Interviewer: The target is a bacterial polymerase nucleotidyl transferase domain-containing protein: MKTTQTLILEYLSDKKSEFGQKYYINKFGLFGSFARNEQTKNSDIDIIYILEKGKKITYFELFELEKILEKRFNRKIELINFKYLNPIIKYKSLKDIIYV

The starting antibody Fv is: VH: DVQLQESGPSLVKPSQTLSLTCSVTGDYISNKLWSWIRKFPGNRLEYMGYVMDTGDTDYNPSLKSRISITRDTSKNQYYLDLNSVTTEDTATYYCANINRGYWGQGTLVTVSA VL: DIVLTQSPATLSVTPGNSVSLSCRASQSIEDFLHWYQQKSHESPRLLIKYADMLESGIPSRFRGRGRGTRFRLSINSVETEDFGMYFCQQVYSNLSTFGGGTKLEIK

Backbone model:
Amino acid sequence: MKTTQTLILEYLSDKKSEFGQKYYINKFGLFGSFARNEQTKNSDIDIIYILEKGKKITYFELFELEKILEKRFNRKIELINFKYLNPIIKYKSLKDIIYV
Amino acid sequence: DVQLQESGPSLVKPSQTLSLTCSVTGDYISNKLWSWIRKFPGNRLEYMGYVMDTGDTDYNPSLKSRISITRDTSKNQYYLDLNSVTTEDTATYYCANINRGYWGQGTLVTVSA
Amino acid sequence: DIVLTQSPATLSVTPGNSVSLSCRASQSIEDFLHWYQQKSHESPRLLIKYADMLESGIPSRFRGRGRGTRFRLSINSVETEDFGMYFCQQVYSNLSTFGGGTKLEIK
């Protein structure tokens, strides 16, 4: 039986080049309950992203990426810009992030 | 468990500035896009604008330069300032994260002489 | 601005019957459309994201469909808790807009 964590990581890995070129994303990481295998049926999928230096993601691009991921996994996605992640959470959570 | 709560005056006089605070618990405003939306008498909803995790904002053209949306990440709050109000600004004001479906309970603000 | 036109303005239905609510966009918004329910004295409740994605906790009797300029919300076998206002919202442009709403009321 394939875990949802594995499915998410495989998809992000497969799409890394495409999303990197379109949205200027250098890195994706799985974060939160799915990264810790503590998710429930109703858990949101938390994904951090790191932008290429000097690049920005727009309002429309963020909604577009959210839509793609939410339709793929039929579940709420929270996209979190690593640069703006709360410093206390960032410090406590670094070891739990699974990068692709 | 994310909760949003609006606070501020319920009565504002014409020509004054309407100032509202949204307090967010259970999530961090620095991570997301946060909006102000109002509902007029007669059930018409108007999207007023947003502030992003970058600090970038965009505002409904109908509000022109009267509106400002700001944030204080240390307090986990974001704010609405609406200048030069008239009675037509009487509405229930909501703070919201529309992508996650989180809305505050709403606060009725009446603009009256 | 992208104008969303909802119809009908009011829809009267007997519980147990099915209904369909319309939202039409002034230009293509692809599937960047959300549906909300708002009951009296409550905040809007997100029902459907991106035209057809049912939100967690929303009953399966709600179904969204559409793409481009024409969208519909269907409620199969309306229940008494379903009465209230329904709004569509586009999230295609930098600034979102809402439809004027459809009031669903008991016949």

Where do they meet?

Designer: Mostly along a target helix bearing the aromatics Y59, F60 and F63 and the charged E66, K67, E70 and K71. The heavy chain also reaches the target's E78 and its stretch from Y84 to I89. Numbering is sequential along each chain, and residues without a chain name are the target's. Both the structures and the outcomes judged from their interfaces are computed, not measured.

Interviewer: Each candidate is made from the best design so far, the reference, and compared with it. What does heavy-chain Y28->H + N99->Y do?

Designer: The original tyrosine rests against N86 and I89, while the asparagine touches F63 and hydrogen-bonds to E66. This candidate ranks far lower. No reliable pose emerges, so contacts cannot explain why.

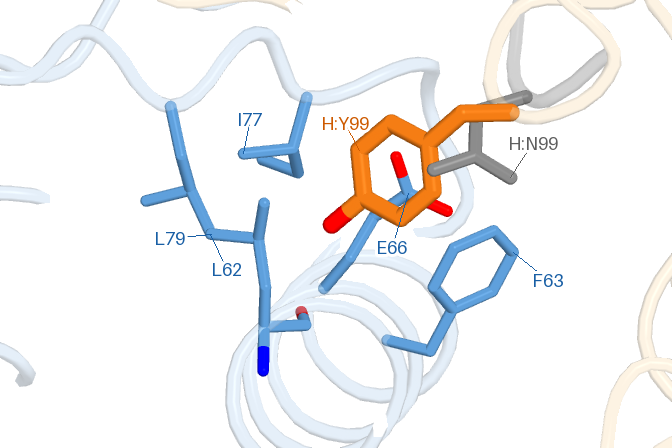
Heavy-chain N99->Y is overlaid on the reference pose near target F63 and E66, with the old side chain gray, the new one orange and target residues blue. The close-ups each come from a single predicted structure, whose polar contacts are dashed; the text follows the consensus of the predictions, so the two can differ.

Interviewer: And heavy-chain D53->S + light-chain S93->A?

Designer: The aspartate lies against Y84, and the light-chain serine grazes Y59. The calculation strongly disfavors the pair. Small as the edits are, the antibody cannot be placed with confidence, and the cause stays open.

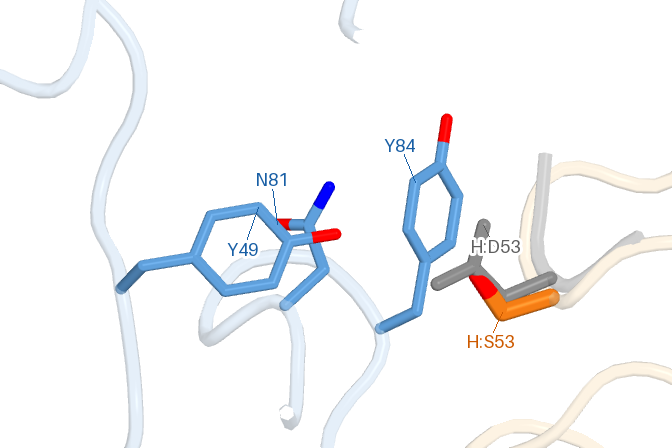
Heavy-chain D53->S is overlaid on the reference pose near target Y49, N81 and Y84.

Interviewer: What about heavy-chain Y102->P + light-chain S96->T?

Designer: The tyrosine has no consistent target contact, and the serine only brushes Y59. Binding is predicted to be much worse. Neither replacement holds a contact, the pose shifts, and heavy-chain Y28 leaves N86 and I89. Proline restricts the backbone, so it may reshape CDR-H3 from outside the interface.

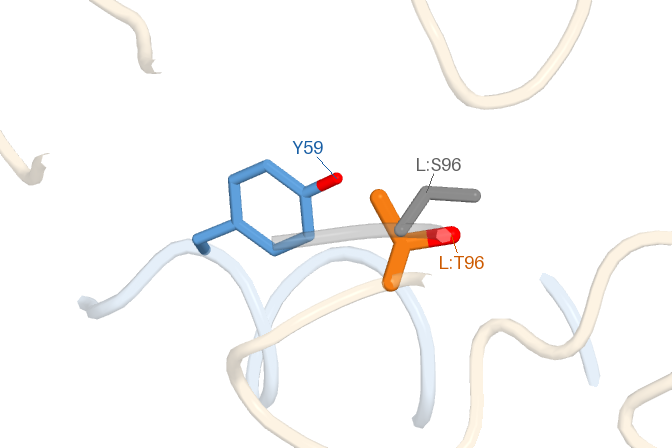
Light-chain S96->T is shown with target Y59.

Interviewer: How does heavy-chain N99->Y + Y102->H fare?

Designer: Of the old residues, only the asparagine steadily engages the target, at F63 and E66. The candidate ranks far lower and has no dependable pose. Tyrosine may be too bulky at heavy-chain 99, though it never appears as a lone edit.

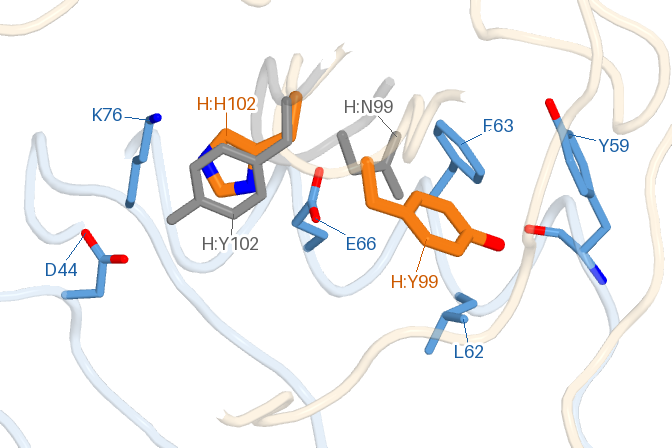
Heavy-chain N99->Y + Y102->H is overlaid on the reference pose near target F63, E66 and K76.

Interviewer: What happens with heavy-chain N31->S + T54->N?

Designer: Beforehand, these positions touch I80 and Y84 respectively. The candidate ranks higher and becomes the reference. The new serine hydrogen-bonds to the Y84 backbone as heavy-chain S30 gives up that bond, and the new asparagine stays against Y84. Heavy-chain Y28 trades I89 for P87. A small hydroxyl side chain plausibly fits this loop well, but either edit could be responsible.

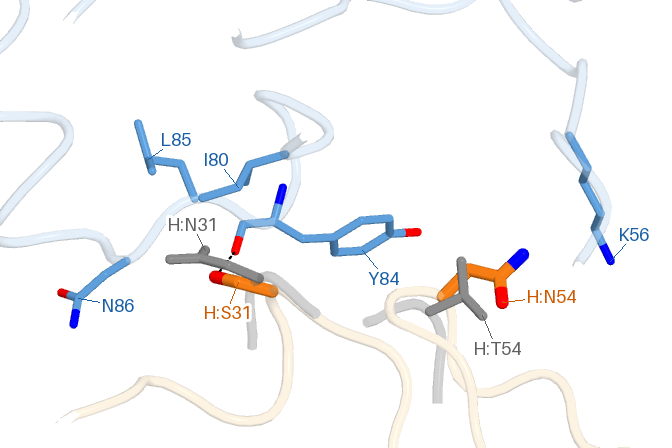
Heavy-chain N31->S + T54->N is shown with target I80, Y84 and N86.

Interviewer: And heavy-chain S30->T + light-chain D52->Y?

Designer: The serine now just skims Y84, while the aspartate forms a salt bridge with K71. This pair is predicted to bind worse. Threonine takes the Y84 backbone bond at the expense of heavy-chain S31, and tyrosine merely leans on K71. Losing the charge pair probably contributes.

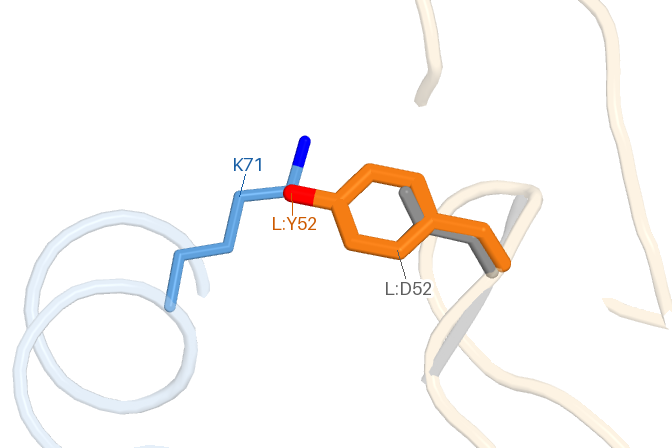
Light-chain D52->Y is shown beside target K71.

Interviewer: What about heavy-chain Y28->F + R100->Y?

Designer: The original tyrosine lies along L85, N86 and P87. The arginine touches K76 and forms salt bridges with D44 and E78. The calculation disfavors the change. Phenylalanine only grazes I89, and the new tyrosine contacts K76 and E78 without pairing charges. Heavy-chain K32 also loses its bridge to E78, so the acidic patch may be left short of partners.

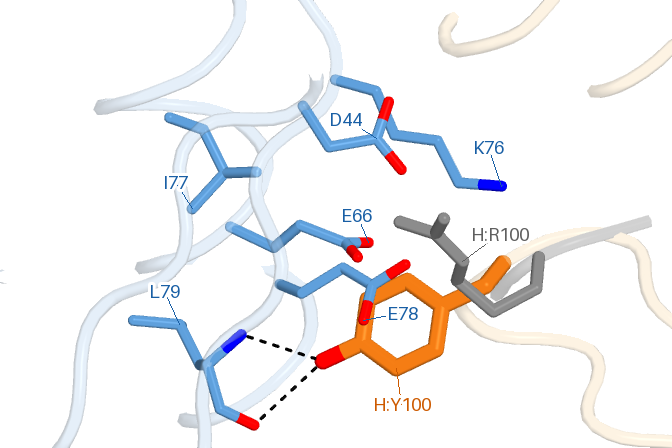
Heavy-chain R100->Y is shown with target D44, K76 and E78.

Interviewer: How about heavy-chain N54->S + light-chain F32->W?

Designer: The asparagine meets Y84, and the phenylalanine nestles among F60, E64 and K67. The result ranks much lower. Serine keeps Y84 and tryptophan adds F63, but heavy-chain S31 loses its Y84 backbone bond. The larger ring might disturb the fit elsewhere, though the contacts do not clearly explain so large a drop.

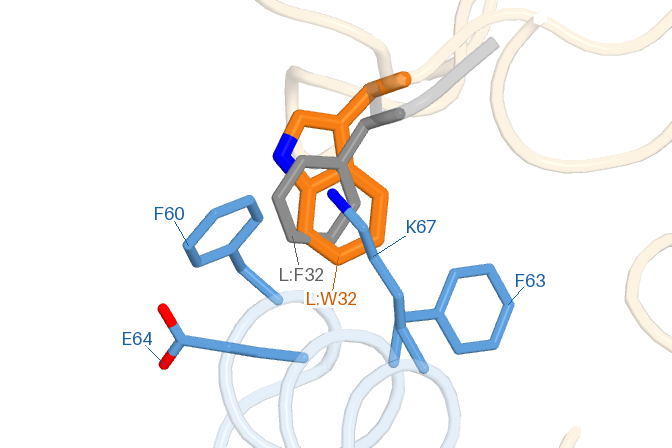
Light-chain F32->W is shown among target F60, F63, E64 and K67.

Interviewer: What does heavy-chain Y28->T + N99->K do?

Designer: It replaces the ring along L85 to P87 and the amide that touches F63 and bonds to E66. Predicted binding is far worse. Threonine scarcely reaches N86, while lysine lies against L62, F63 and E66 with no hydrogen bond or salt bridge. Both losses may matter, and a nearby opposite charge evidently does not guarantee pairing.

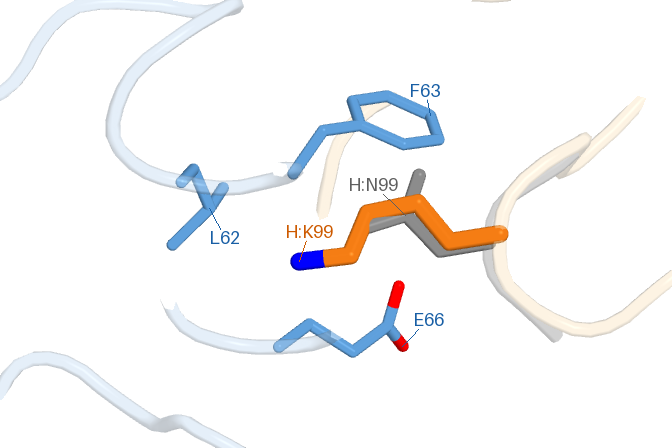
Heavy-chain N99->K is shown with target L62, F63 and E66.

Interviewer: And heavy-chain S30->D + Y50->K?

Designer: The serine brushes Y84, and the tyrosine sits against Y59. The ranking is about level, so the reference stays. Aspartate gains a hydrogen bond to N86, but lysine finds no lasting partner, and heavy-chain D56 loses its bridge to K56. Gains and losses may cancel.

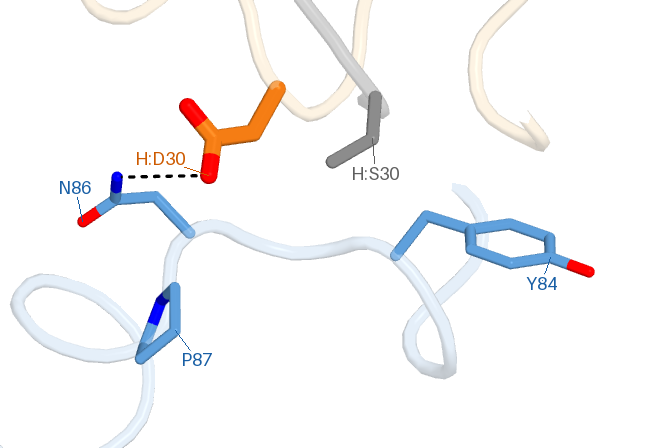
Heavy-chain S30->D is shown with target Y84, N86 and P87.

Interviewer: What happens with light-chain F32->S + Y50->E?

Designer: The phenylalanine touches F60, E64 and K67. The tyrosine also meets K67 and makes hydrogen bonds with E66, K71 and the F63 backbone. The pair is heavily disfavored by the calculation, with no trustworthy pose. Removing two rings could strip too much surface from the helix contact, but that is conjecture.

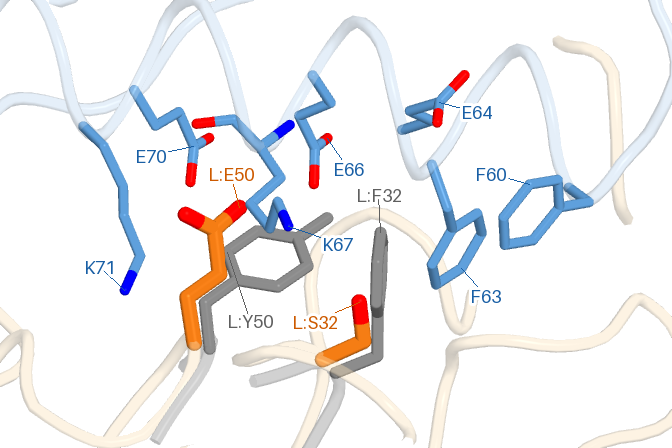
Light-chain F32->S + Y50->E is overlaid on the reference pose near target F60, F63, E66 and K67.

Interviewer: What about light-chain Y50->N + Y92->K?

Designer: The first tyrosine makes those same helix contacts, and the second rests on F60. This candidate is predicted to bind better, and both edits enter the reference. Asparagine retains K67 and the backbone hydrogen bond to K71 while dropping the bonds to F63 and E66. Lysine still touches F60, perhaps through its long hydrocarbon stem. Neither ring seems essential, but the contacts do not explain the gain.

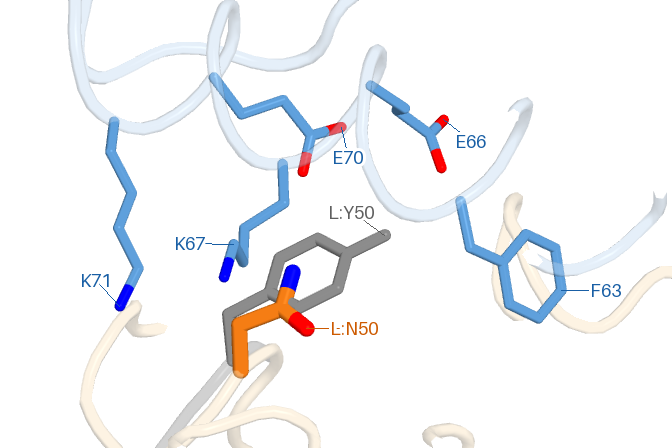
Light-chain Y50->N is shown with target F63, E66, K67 and K71.

Interviewer: How does heavy-chain L33->N + N99->Q fare?

Designer: The leucine touches Y59, and heavy-chain N99 now contacts only F63. The calculation favors the pair, making it the reference. The new asparagine keeps Y59, while glutamine spans Y59, F63 and E66 and hydrogen-bonds to E66. Heavy-chain S35 gains a bond to Y59, although light-chain K49 loses its bridge to E66. Glutamine's extra methylene may give the amide useful reach, but its contribution is not isolated.

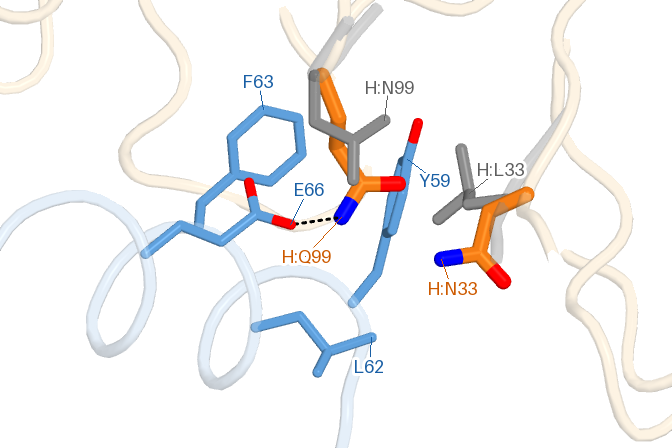
Heavy-chain L33->N + N99->Q is shown with target Y59, F63 and E66.

Interviewer: And heavy-chain Y50->R + N54->D?

Designer: The old residues lie against Y59 and Y84 respectively. This one ranks lower. Both contacts persist, and aspartate adds a salt bridge to K56. However, heavy-chain S31 loses the backbone bonds it now makes to Y84 and N86, and heavy-chain S35 loses its bond to Y59. Those losses probably outweigh the added bridge.

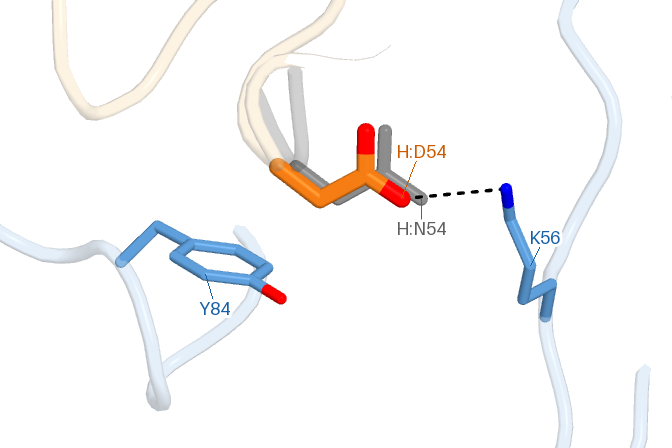
Heavy-chain N54->D is shown with target K56 and Y84.

Interviewer: What does light-chain K49->D + N50->W do?

Designer: The framework lysine pairs with E70, and the asparagine contacts K67 and K71. The candidate is predicted to bind far worse. Aspartate bridges to K76 but sits near the negative E70. Tryptophan spreads across F63, K67, E70 and K71, while light-chain V91 loses F63. Repulsion and crowding are both plausible causes.

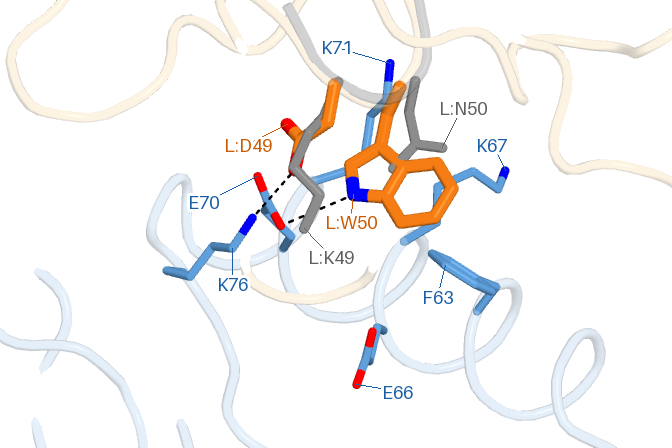
Light-chain K49->D + N50->W is shown with target F63, E70, K71 and K76.

Interviewer: How about heavy-chain S35->F + light-chain K92->V?

Designer: The serine hydrogen-bonds to Y59, and the lysine rests on F60. The calculation strongly disfavors these edits. Each replacement touches the same partner, but the Y59 bond disappears, as do both backbone bonds from heavy-chain S31. F63 gains light-chain contacts while losing heavy-chain I98, suggesting that the added bulk rearranges the interface.

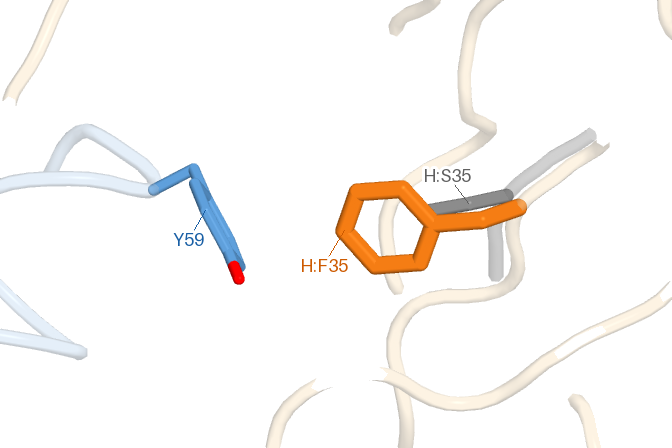
Heavy-chain S35->F is shown beside target Y59.

Interviewer: And heavy-chain Y28->S + Q99->L?

Designer: The tyrosine meets N86 and I89, while the glutamine spans Y59, F63 and E66. The pair ranks far lower. Serine hardly reaches N86, and leucine keeps all three neighbors but cannot hydrogen-bond to E66. The bonds from heavy-chain S31 and S35 also go. Filling the space may not be enough without the polar group, though the missing ring could matter as much.

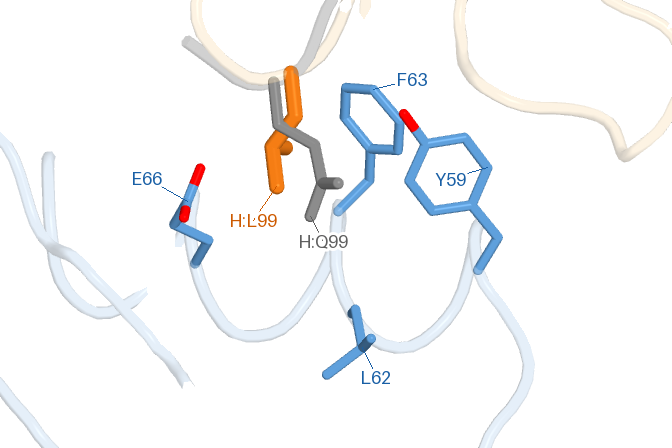
Heavy-chain Q99->L is shown with target Y59, F63 and E66.

Interviewer: Which design comes out best overall?

Designer: The one carrying heavy-chain N31->S + L33->N + T54->N + N99->Q and light-chain Y50->N + Y92->K. It ranks far higher than the start, and its interface is confidently predicted.

Its sequence is: VH: DVQLQESGPSLVKPSQTLSLTCSVTGDYISSKNWSWIRKFPGNRLEYMGYVMDNGDTDYNPSLKSRISITRDTSKNQYYLDLNSVTTEDTATYYCANIQRGYWGQGTLVTVSA VL: DIVLTQSPATLSVTPGNSVSLSCRASQSIEDFLHWYQQKSHESPRLLIKNADMLESGIPSRFRGRGRGTRFRLSINSVETEDFGMYFCQQVKSNLSTFGGGTKLEIK

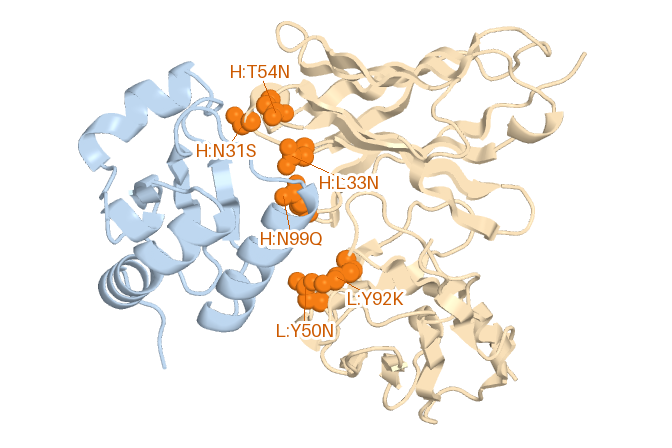
The whole complex is shown with the target pale blue, the antibody pale orange and the side chains that differ from the start as orange spheres.

Interviewer: So what does this target want from a binder?

Designer: Since the edits come in pairs, preferences at single positions are inferences. Around the target's aromatics, the predictions favor modest polar side chains alongside hydrophobic ones. Heavy-chain N33, S35 and Y50 surround Y59, and heavy-chain Q99 reaches across F63 to bond with E66. Heavy-chain I98 and light-chain V91 cover F63, while light-chain F32 and K92 meet F60. From Y84 to I89, they favor a small hydrogen-bonding residue at heavy-chain 31 and a retained tyrosine at heavy-chain 28.

They also favor complementary charges: heavy-chain K32 and R100 toward E78 and D44, heavy-chain D56 toward K56, light-chain K49 toward E70, and light-chain D31, D52 and E55 toward the target's K67, K71 and K76.

The predictions argue against giving up those charge pairs, putting proline at heavy-chain 102, or adding large rings at heavy-chain 35 and 99 or tryptophan at light-chain 32 and 50. Judge any new contact by what it displaces, especially the hydrogen bonds to the target's backbone at Y84 and N86.